# Designing a minibinder for a Streptomyces immunity protein

The target is an Immunity protein 35 domain-containing protein from Streptomyces.

Target sequence: MFLREALRSALMVNDVPGLRLLQVGDCWDLVRTPADIGLLALAHLRATGATIGPVLYDKPNERLYYAIRTGTLGIWDDLPVRHLSSNSWLVAPGLELMDDWFGGWCELPDDSTLTDVDTLRAALSHPYVLAGQEEPSGACRRQTEYEEAGR

Starting binder: SAEEIIKKKVEELPDLDDDDQEETAYEIVKIGVKNQVLSQDILKEILKTYGDKSVKYFQLFLAALSKLALKHGGSVSAKDLKNN

Modelled complex:
């Protein structure tokens, strides 16, 4: 079940309308990044024309999540990120959450598309991304910041 | 083992009052996530032990998991719970 479909069937978080509890590690894993590094990596992926799977921006907690394939245990330890695999859980906004405090889904394909592991690692390892710096030349930085109506 | 501790707490849960049930459900999910023995399939198996009351205990575990994930900034893995 790809992530957009998992959101439709996900367990509702009690007393918080619009939030869903997702199990990680069945059909896809997550890479959790600090938001500054994650947003710069997203800009890099977009500028280079990469195929991008689901990306969640959790604005209050300043985190980004990239959906990737399962089976990448141990390849993320050299990066300032957290690999979420089997027996991990995520609270995420549902598809109907219009005016949320979460920042929201920057990318949410209506299919099983995932971000390529090697491509994501390359983006996260890029010296300007790790330093929290915009690339100085050749990069077409797009406005990727998600703006919400209200809170 | 973590699985034995969880099984014991799951069996004790129905005999507790509401406040202790909330606390014990939280302990179950925390131990389960920390030790990587709490998947959706395992949760479904746990809920079968409660028979007709499985919906009640499902809501209790869902609240506990959500509370745990929110406490850790919206997501939780075993590594987030290391040393606790």
């Amino acid at each position: 079940m790809f992530l957009r479909e998992a959101l439709r069937s996900a367990l509702m978080v009690n007393d918080v309308p619009g939030l869903r509890l997702l199990q990680v590690g069945d059909c896809w894993d997550l890479v959790r990044t600090p938001a500054d590094i994650g947003l710069l990596a997203l800009a890099h992926l977009r500028a280079t024309g990469a195929t991008i799977g689901p990306v969640l921006y959790d604005k209050p907690n300043e985190r980004l999540y990239y959906a990737i394939r399962t089976g990448t245990l141990g390849i993320w330890d050299d990066l300032p990120v957290r690999h979420l695999s089997s027996n991990s859980w995520l609270v995420a906004p549902g598809l109907e959450l219009m005016d949320d405090w979460f920042g929201g889904w920057c990318e949410l394909p209506d299919d099983s598309t995932l971000t390529d592991v090697d491509t994501l690692r390359a983006a996260l390892s890029h010296p300007y991304v790790l330093a929290g710096q915009e690339e100085p030349s050749g990069a077409c930085r797009r406005q990727t910041e998600y703006e919400e109506a209200g809170r | 083992s973590a699985e034995e501790i969880i099984k014991k707490k799951v069996e004790e849960l129905p005999d507790l009052d509401d406040d202790d049930q909330e606390e014990t459900a939280y302990e179950i999910v925390k131990i389960g996530v920390k030790n990587q023995v709490l998947s959706q399939d395992i949760l479904k198996e746990i809920l079968k032990t409660y028979g007709d009351k499985s919906v009640k205990y499902f809501q209790l575990f869902l609240a506990a998991l959500s509370k745990l994930a929110l406490k850790h900034g919206g997501s939780v893995s075993a590594k987030d719970l290391k040393n606790n």

All structures and binding effects here come from computation, not from experiment.

## Binder contacts around target Trp89 and Arg32

What happens when the starting binder takes V33T and L65Y? The mutant comes out behind in the prediction. Binder Leu65, in helix 4, rests against target Leu21 and Trp89, whereas the larger, more polar tyrosine keeps only Trp89. Position 33, in helix 2, still just grazes the target, but the binder loop at 36–39 loses backbone hydrogen bonds to target Asn87. Either substitution could be responsible.

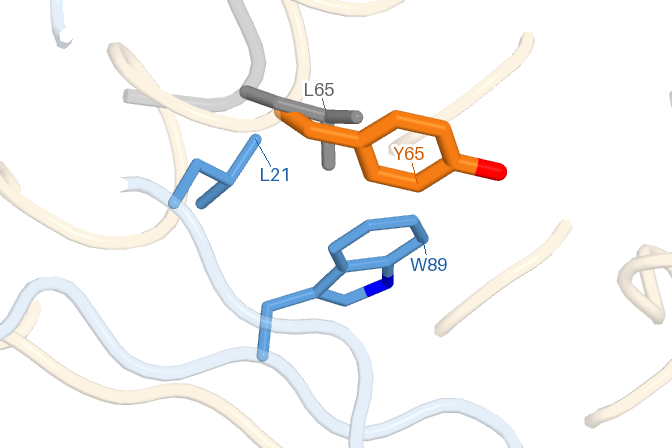
L65Y beside target Leu21 and Trp89, with the old side chain gray, the new one orange and target residues blue. These views use one predicted model apiece and draw its polar contacts as dashes; the text follows the consensus of the predictions, so the two can differ.

How does V33N fare alone? It falls far behind in the prediction. Binder Val33 only brushes target Asn87 and Trp89, yet with asparagine the binder cannot be placed reliably. So slight a contact does not explain the result; the valine may support the binder's own fold.

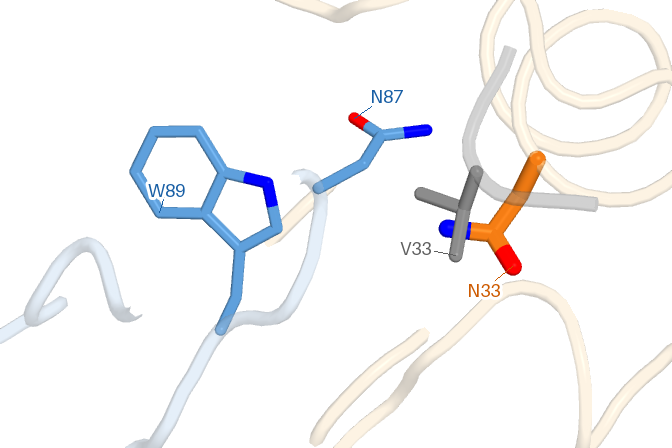
V33N near target Asn87 and Trp89.

What do H72R and S75R do together? The prediction puts this mutant far behind, with no dependable binding position. Originally, the backbone of binder His72, in helix 4, hydrogen-bonds to target Arg63. Binder Ser75, in the following loop, hydrogen-bonds to target Arg32 and Tyr65 and nestles against Tyr65 and Leu90. Long, positive side chains could be crowded or repelled near these target arginines.

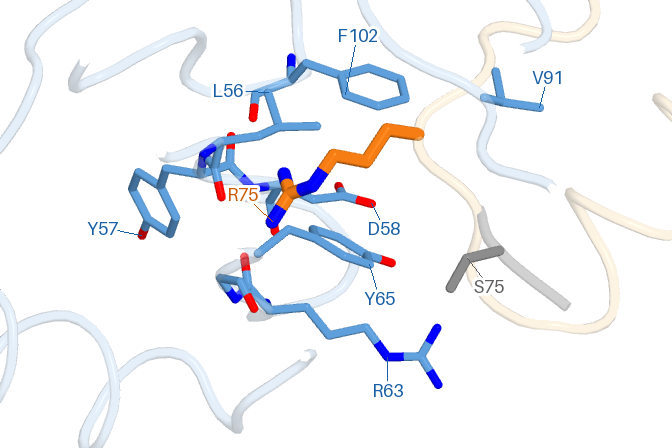
S75R overlaid on the earlier design's pose, among target residues including Asp58, Arg63, Tyr65 and Val91.

And the loop substitutions S39D and S77P? They come out far behind in the prediction, and the complex is too uncertain to read. Binder Ser39 normally bonds through its backbone to target Asn87, while Ser77 skims target Arg82, Leu84 and Ser88. Either the new charge or proline's restricted backbone might distort a binding loop.

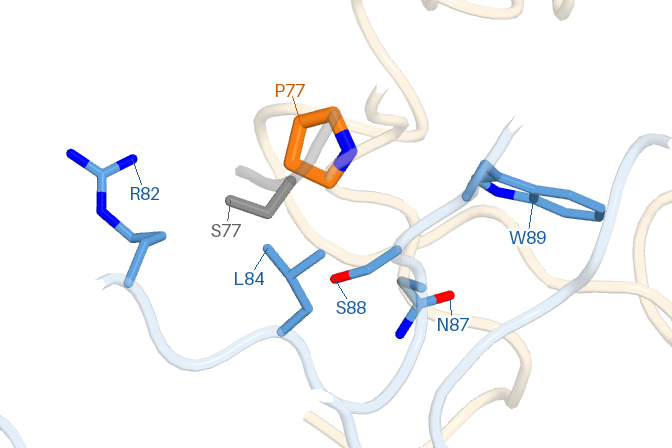
S77P overlaid on the earlier design's pose, near target Arg82, Leu84 and Ser88.

Where do L65F and L70V, both in helix 4, leave the design? Far behind in the prediction. Binder Phe65 retains leucine's contacts with target Leu21 and Trp89, but the shorter Val70 loses the hold on target Val91. Backbone bonds from binder Leu38 and Ser39 to target Asn87 also disappear. Reach at position 70 may matter, although its effect is not isolated.

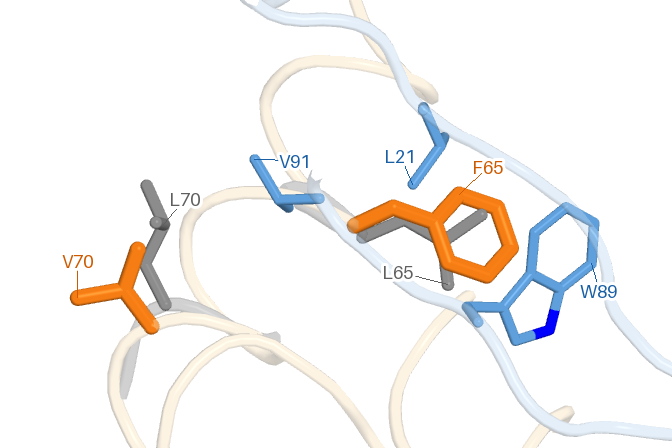
L65F and L70V with target Leu21, Trp89 and Val91.

What does V33I do? It comes out behind in the prediction. Binder Ile33 settles against target Trp89, which valine only grazes, while binder Gln40 loses its backbone bond to target Gln23. The added bulk may nudge neighboring residues out of place.

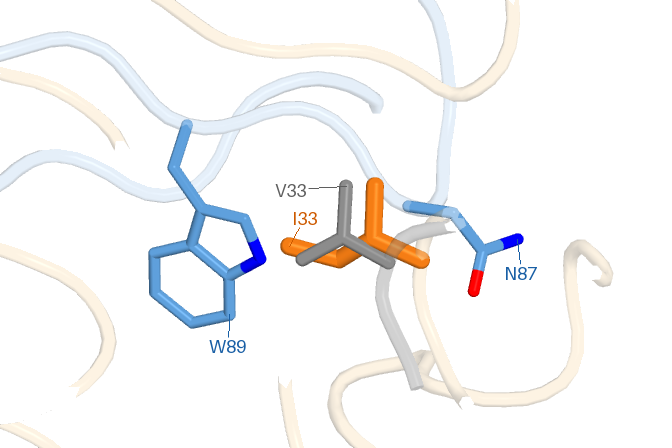
V33I beside target Asn87 and Trp89.

How about F58D with D80I? This pair lands far behind in the prediction, without a trustworthy bound arrangement. In the starting binder, Phe58 in helix 4 lies against target Leu11, and Asp80 in helix 5 forms salt bridges with target Arg32 and Arg82. One substitution puts charge at a hydrophobic contact and the other removes charge from an ionic one, so either is a plausible cause.

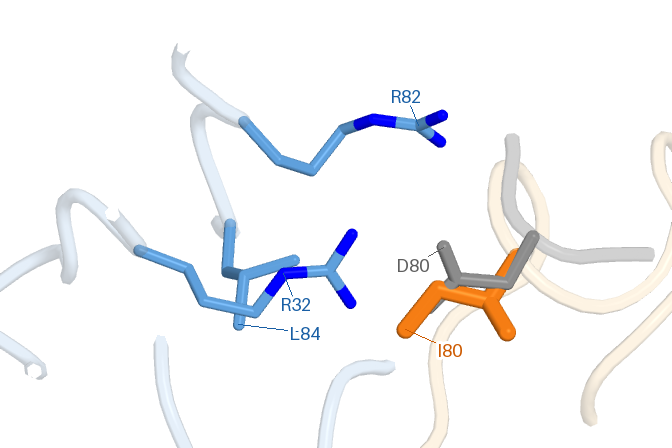
D80I with target Arg32, Arg82 and Leu84.

## Binder helix 4 and its neighbors

What follows from A63Q and S66A in helix 4? The mutant comes out ahead in the prediction and becomes the best design so far, carrying both substitutions forward. Binder Ala63 hardly reaches target Asn14. Gln63 lies against target Leu11 and Asn14 and hydrogen-bonds to the Asn14 side chain and the backbone of Met12 and Asn14. Its long side chain, tipped with an amide that donates and accepts hydrogen bonds, seems well suited to this target loop. Binder Ala66 keeps serine's contact with target Val13, and binder Gln40 gains contacts with target Gln23 and Trp89. Gln63 is the likelier contributor, but it is not tested alone.

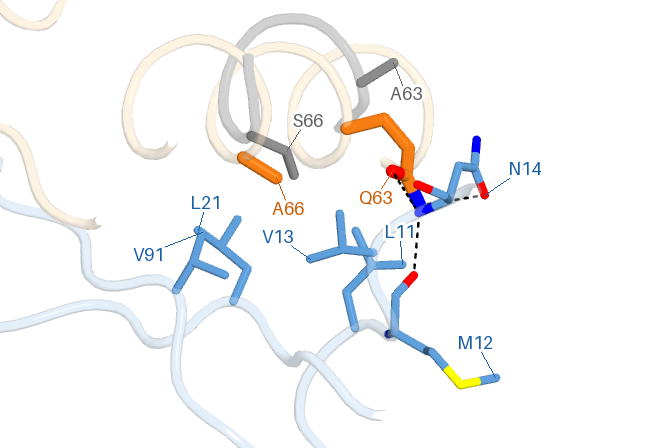
A63Q and S66A with target Leu11, Met12, Val13 and Asn14.

How does H72N compare with this design? It comes out about level in the prediction and is not kept. Binder Asn72 makes the same backbone bond to target Arg63 as histidine, which may explain why the side chain matters little. Binder Gln36 and Gln40 shed some contacts without evident cost.

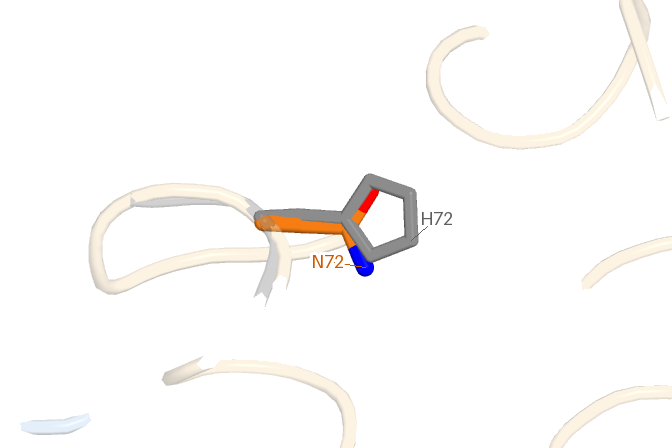
H72N, with no target residue near enough to be drawn.

What is the effect of Q40E with Q63A? In the prediction, the mutant comes out behind. Binder Ala63 gives up glutamine's hydrogen bonds to target Met12 and Asn14. In helix 3, binder Glu40 keeps the backbone bond to target Gln23 but loses the side-chain bond and the packing against Gln23 and Trp89. The result fits a useful role for Gln63, though both sites lose contacts.

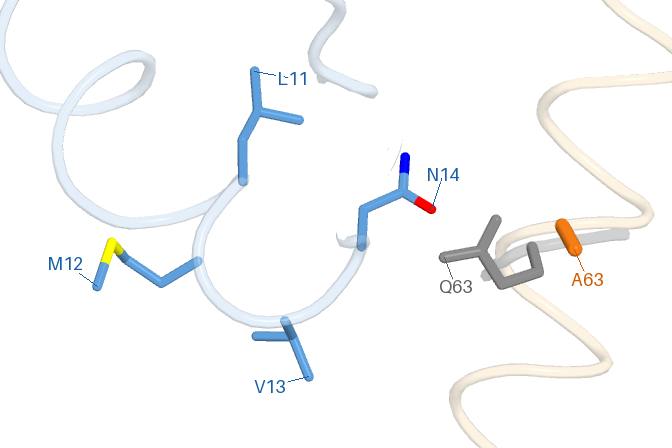
Q63A facing target Leu11, Met12, Val13 and Asn14.

## Binder loops and helices around target Asn87 and Trp89

What does the loop substitution L38M bring? It moves ahead in the prediction and joins the best design so far. The backbone of binder Leu38 bonds to target Asn87; that of Met38 bonds to Trp89 as well. Binder Val33 and Val37 gain backbone bonds to Asn87, while binder Gln36 lets go of it. Since the gains involve backbone atoms, flexible methionine may act by letting the loop settle differently.

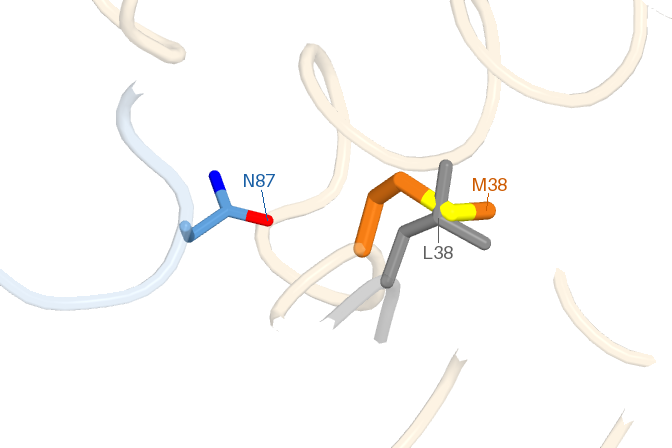
L38M next to target Asn87.

How do A64G and L65V in helix 4 fare? They come out far behind in the prediction. Binder position 64 has no lasting target contact either way, and Val65 touches target Leu21 as well as Trp89, leucine's partner in this design. However, binder Met38 loses its backbone bonds to target Asn87 and Trp89. Glycine and valine favor helices less than the residues they replace, so a less stable helix is one possible cause.

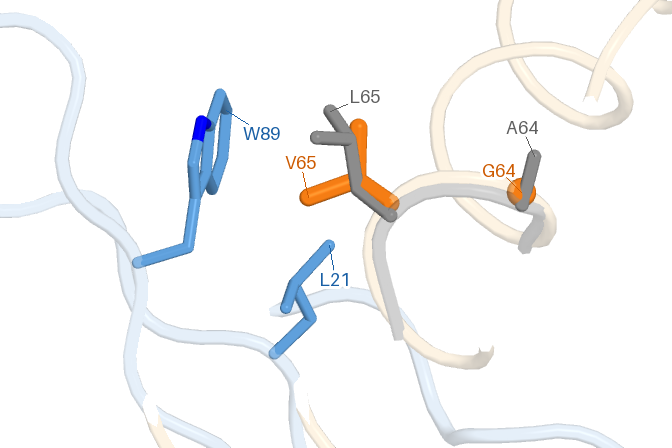
L65V and A64G with target Leu21 and Trp89.

What about S39Y in the loop? The prediction places it behind. Binder Ser39 barely meets the target in this design, whereas tyrosine lies against target Gln23 and Trp89 and bonds through its backbone to Asn87. Meanwhile, binder Val33 and Met38 lose their backbone bonds to the target. The ring's new packing apparently fails to repay the rearrangement.

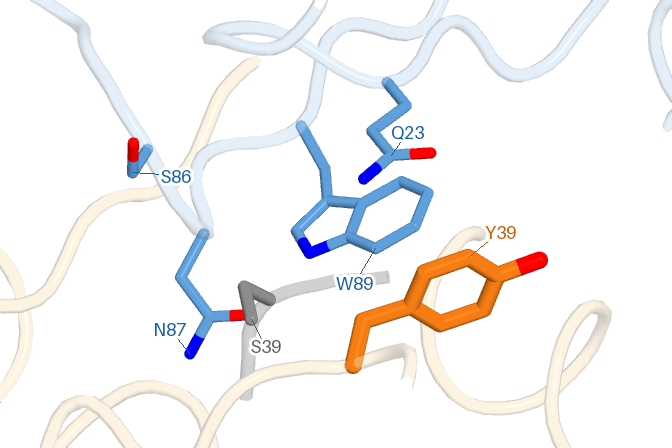
S39Y among target Gln23, Ser86, Asn87 and Trp89.

What happens when P14S accompanies Q40E? This mutant comes out ahead in the prediction, and both substitutions enter the best design so far. Binder position 14, in helix 1, makes no steady target contact before or after. Gln40 here only rests against target Gln23, while Glu40 adds a backbone bond to it and packing against Trp89. Backbone bonds to target Asn87 shift from binder Val33 and Val37 to Gln36 and Ser39. Because Q40E with Q63A comes out behind, any benefit of glutamate may depend on its surroundings, and P14S could contribute indirectly.

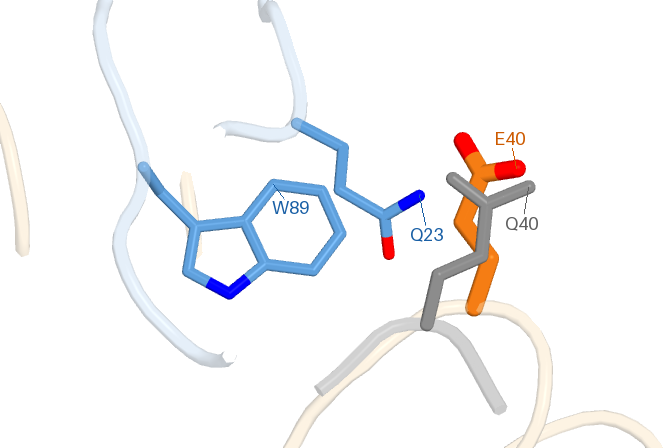
Q40E with target Gln23 and Trp89.

Where do L65I and S75W lead? The mutant ends up far behind in the prediction. Binder Trp75 spreads over target Arg32, Arg82, Leu84 and Leu90 but lacks serine's hydrogen bonds to Arg32 and Tyr65. Binder Lys79 loses its salt bridge to target Asp77 and sits near the like charge of Arg82. Binder Ile65 keeps target Trp89 and adds Leu21. Bulk at position 75 is a reasonable suspect, though isoleucine may share the blame.

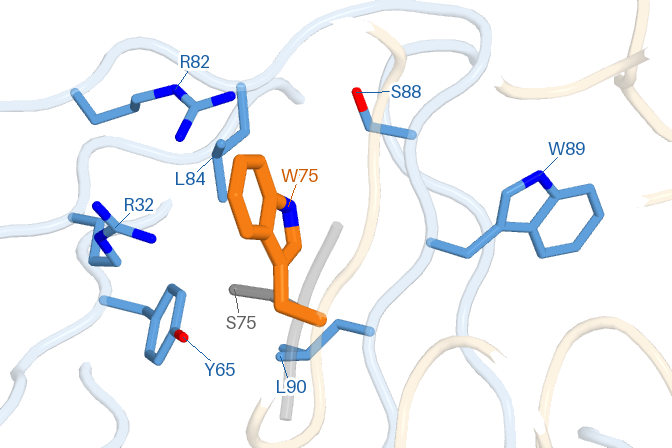
S75W with target residues including Arg32, Tyr65, Arg82 and Leu90.

How does the design respond to V37N and Q63N? It drops behind in the prediction. Binder loop position 37 only brushes target Asn87 with either side chain. Binder Asn63 still touches target Asn14 but loses Leu11 and glutamine's hydrogen bonds. Asparagine offers the same amide on a chain one carbon shorter, suggesting that reach matters, although V37N may also play a part.

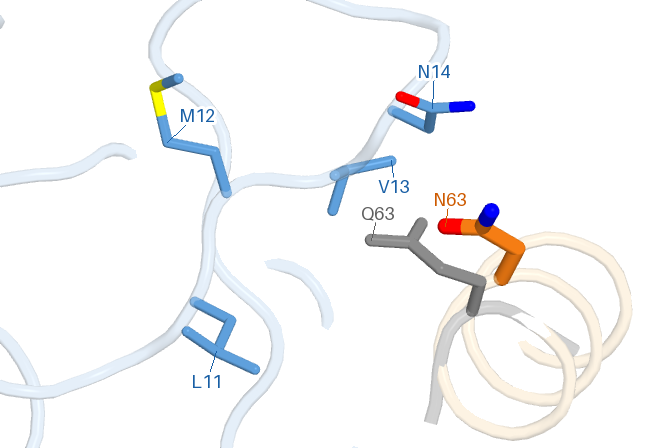
Q63N facing target Leu11, Met12, Val13 and Asn14.

What comes of M38L with S39V? The prediction leaves this pair far behind. Binder Leu38 lacks methionine's backbone bonds to target Asn87 and Trp89, and Val39 trades serine's backbone bond to Asn87 for packing against Trp89. Binder Gln36 also loses its hold on Asn87. Together, the substitutions seem to disturb the loop's fit.

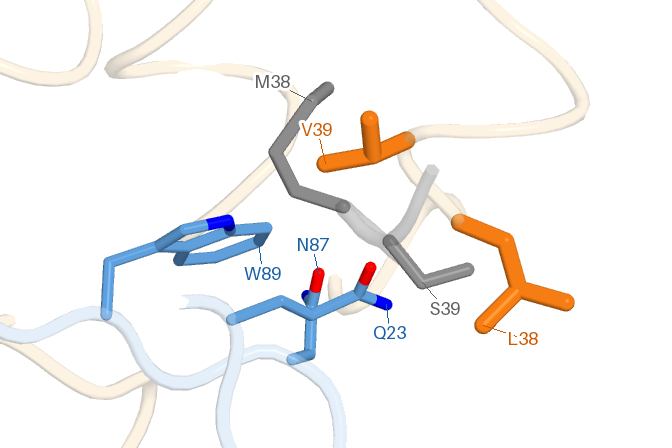
S39V and M38L with target Gln23, Asn87 and Trp89.

And M38L with L62F? This mutant comes out behind in the prediction. In helix 4, binder Phe62 meets target Leu11, Leu21 and Trp89, just as leucine does. Binder Leu38 keeps the backbone bond to target Asn87 but not to Trp89, and binder Glu40 loses its packing. The ring finds no new partner, and undoing L38M may account for part of the decline.

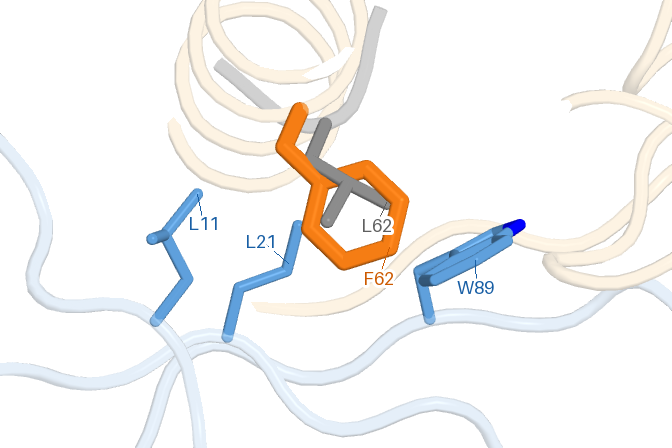
L62F with target Leu11, Leu21 and Trp89.

## The whole interface

The best design overall carries P14S, L38M, Q40E, A63Q and S66A. It comes out far ahead of the starting binder in the prediction, and its interface is modelled with confidence.

Final binder: SAEEIIKKKVEELSDLDDDDQEETAYEIVKIGVKNQVMSEDILKEILKTYGDKSVKYFQLFLQALAKLALKHGGSVSAKDLKNN

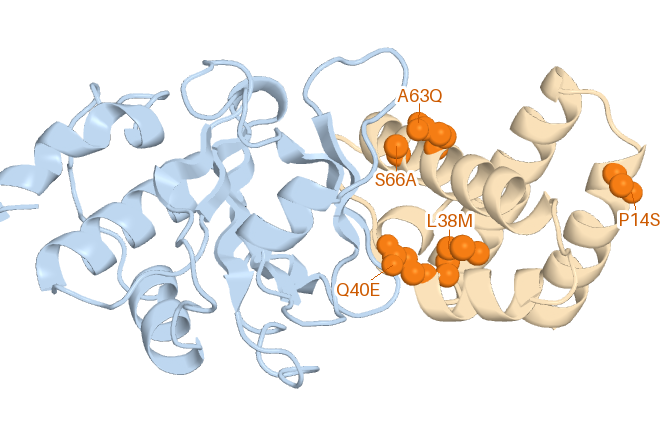
The final complex, with the target pale blue, the binder pale orange and side chains that differ from the start as orange spheres.

What does this target want from a binder? The predictions favor a hydrophobic face on helix 4, with binder Leu62, Leu65, Ala66 and Leu70 covering target Leu11, Val13, Leu21, Trp89 and Val91. Beside it, they favor glutamine at binder position 63, long enough to hydrogen-bond with target Met12 and Asn14.

In the loops, the favored designs rely heavily on backbone hydrogen bonds. Binder Gln36, Met38 and Ser39 hold target Asn87, with Glu40 next to target Gln23, while binder residues 72–74 and Val76 bond to target Asn61, Arg63, Trp89 and Val91. A small, polar Ser75 fits against target Arg32 and Tyr65. Charges pair up in helix 5, binder Asp80 with target Arg32 and Arg82, and binder Lys79 with target Asp77.

The predictions disfavor asparagine or isoleucine in place of binder Val33, and tyrosine at 39. On the less certain evidence of paired substitutions, they also disfavor replacing Leu65, shortening 63 or 70, bulk at 75, proline at 77, charge at 58 and loss of charge at 80. Throughout, mutants that gain packing while giving up established hydrogen bonds tend to come out behind, unless they form other hydrogen bonds that make up for the loss.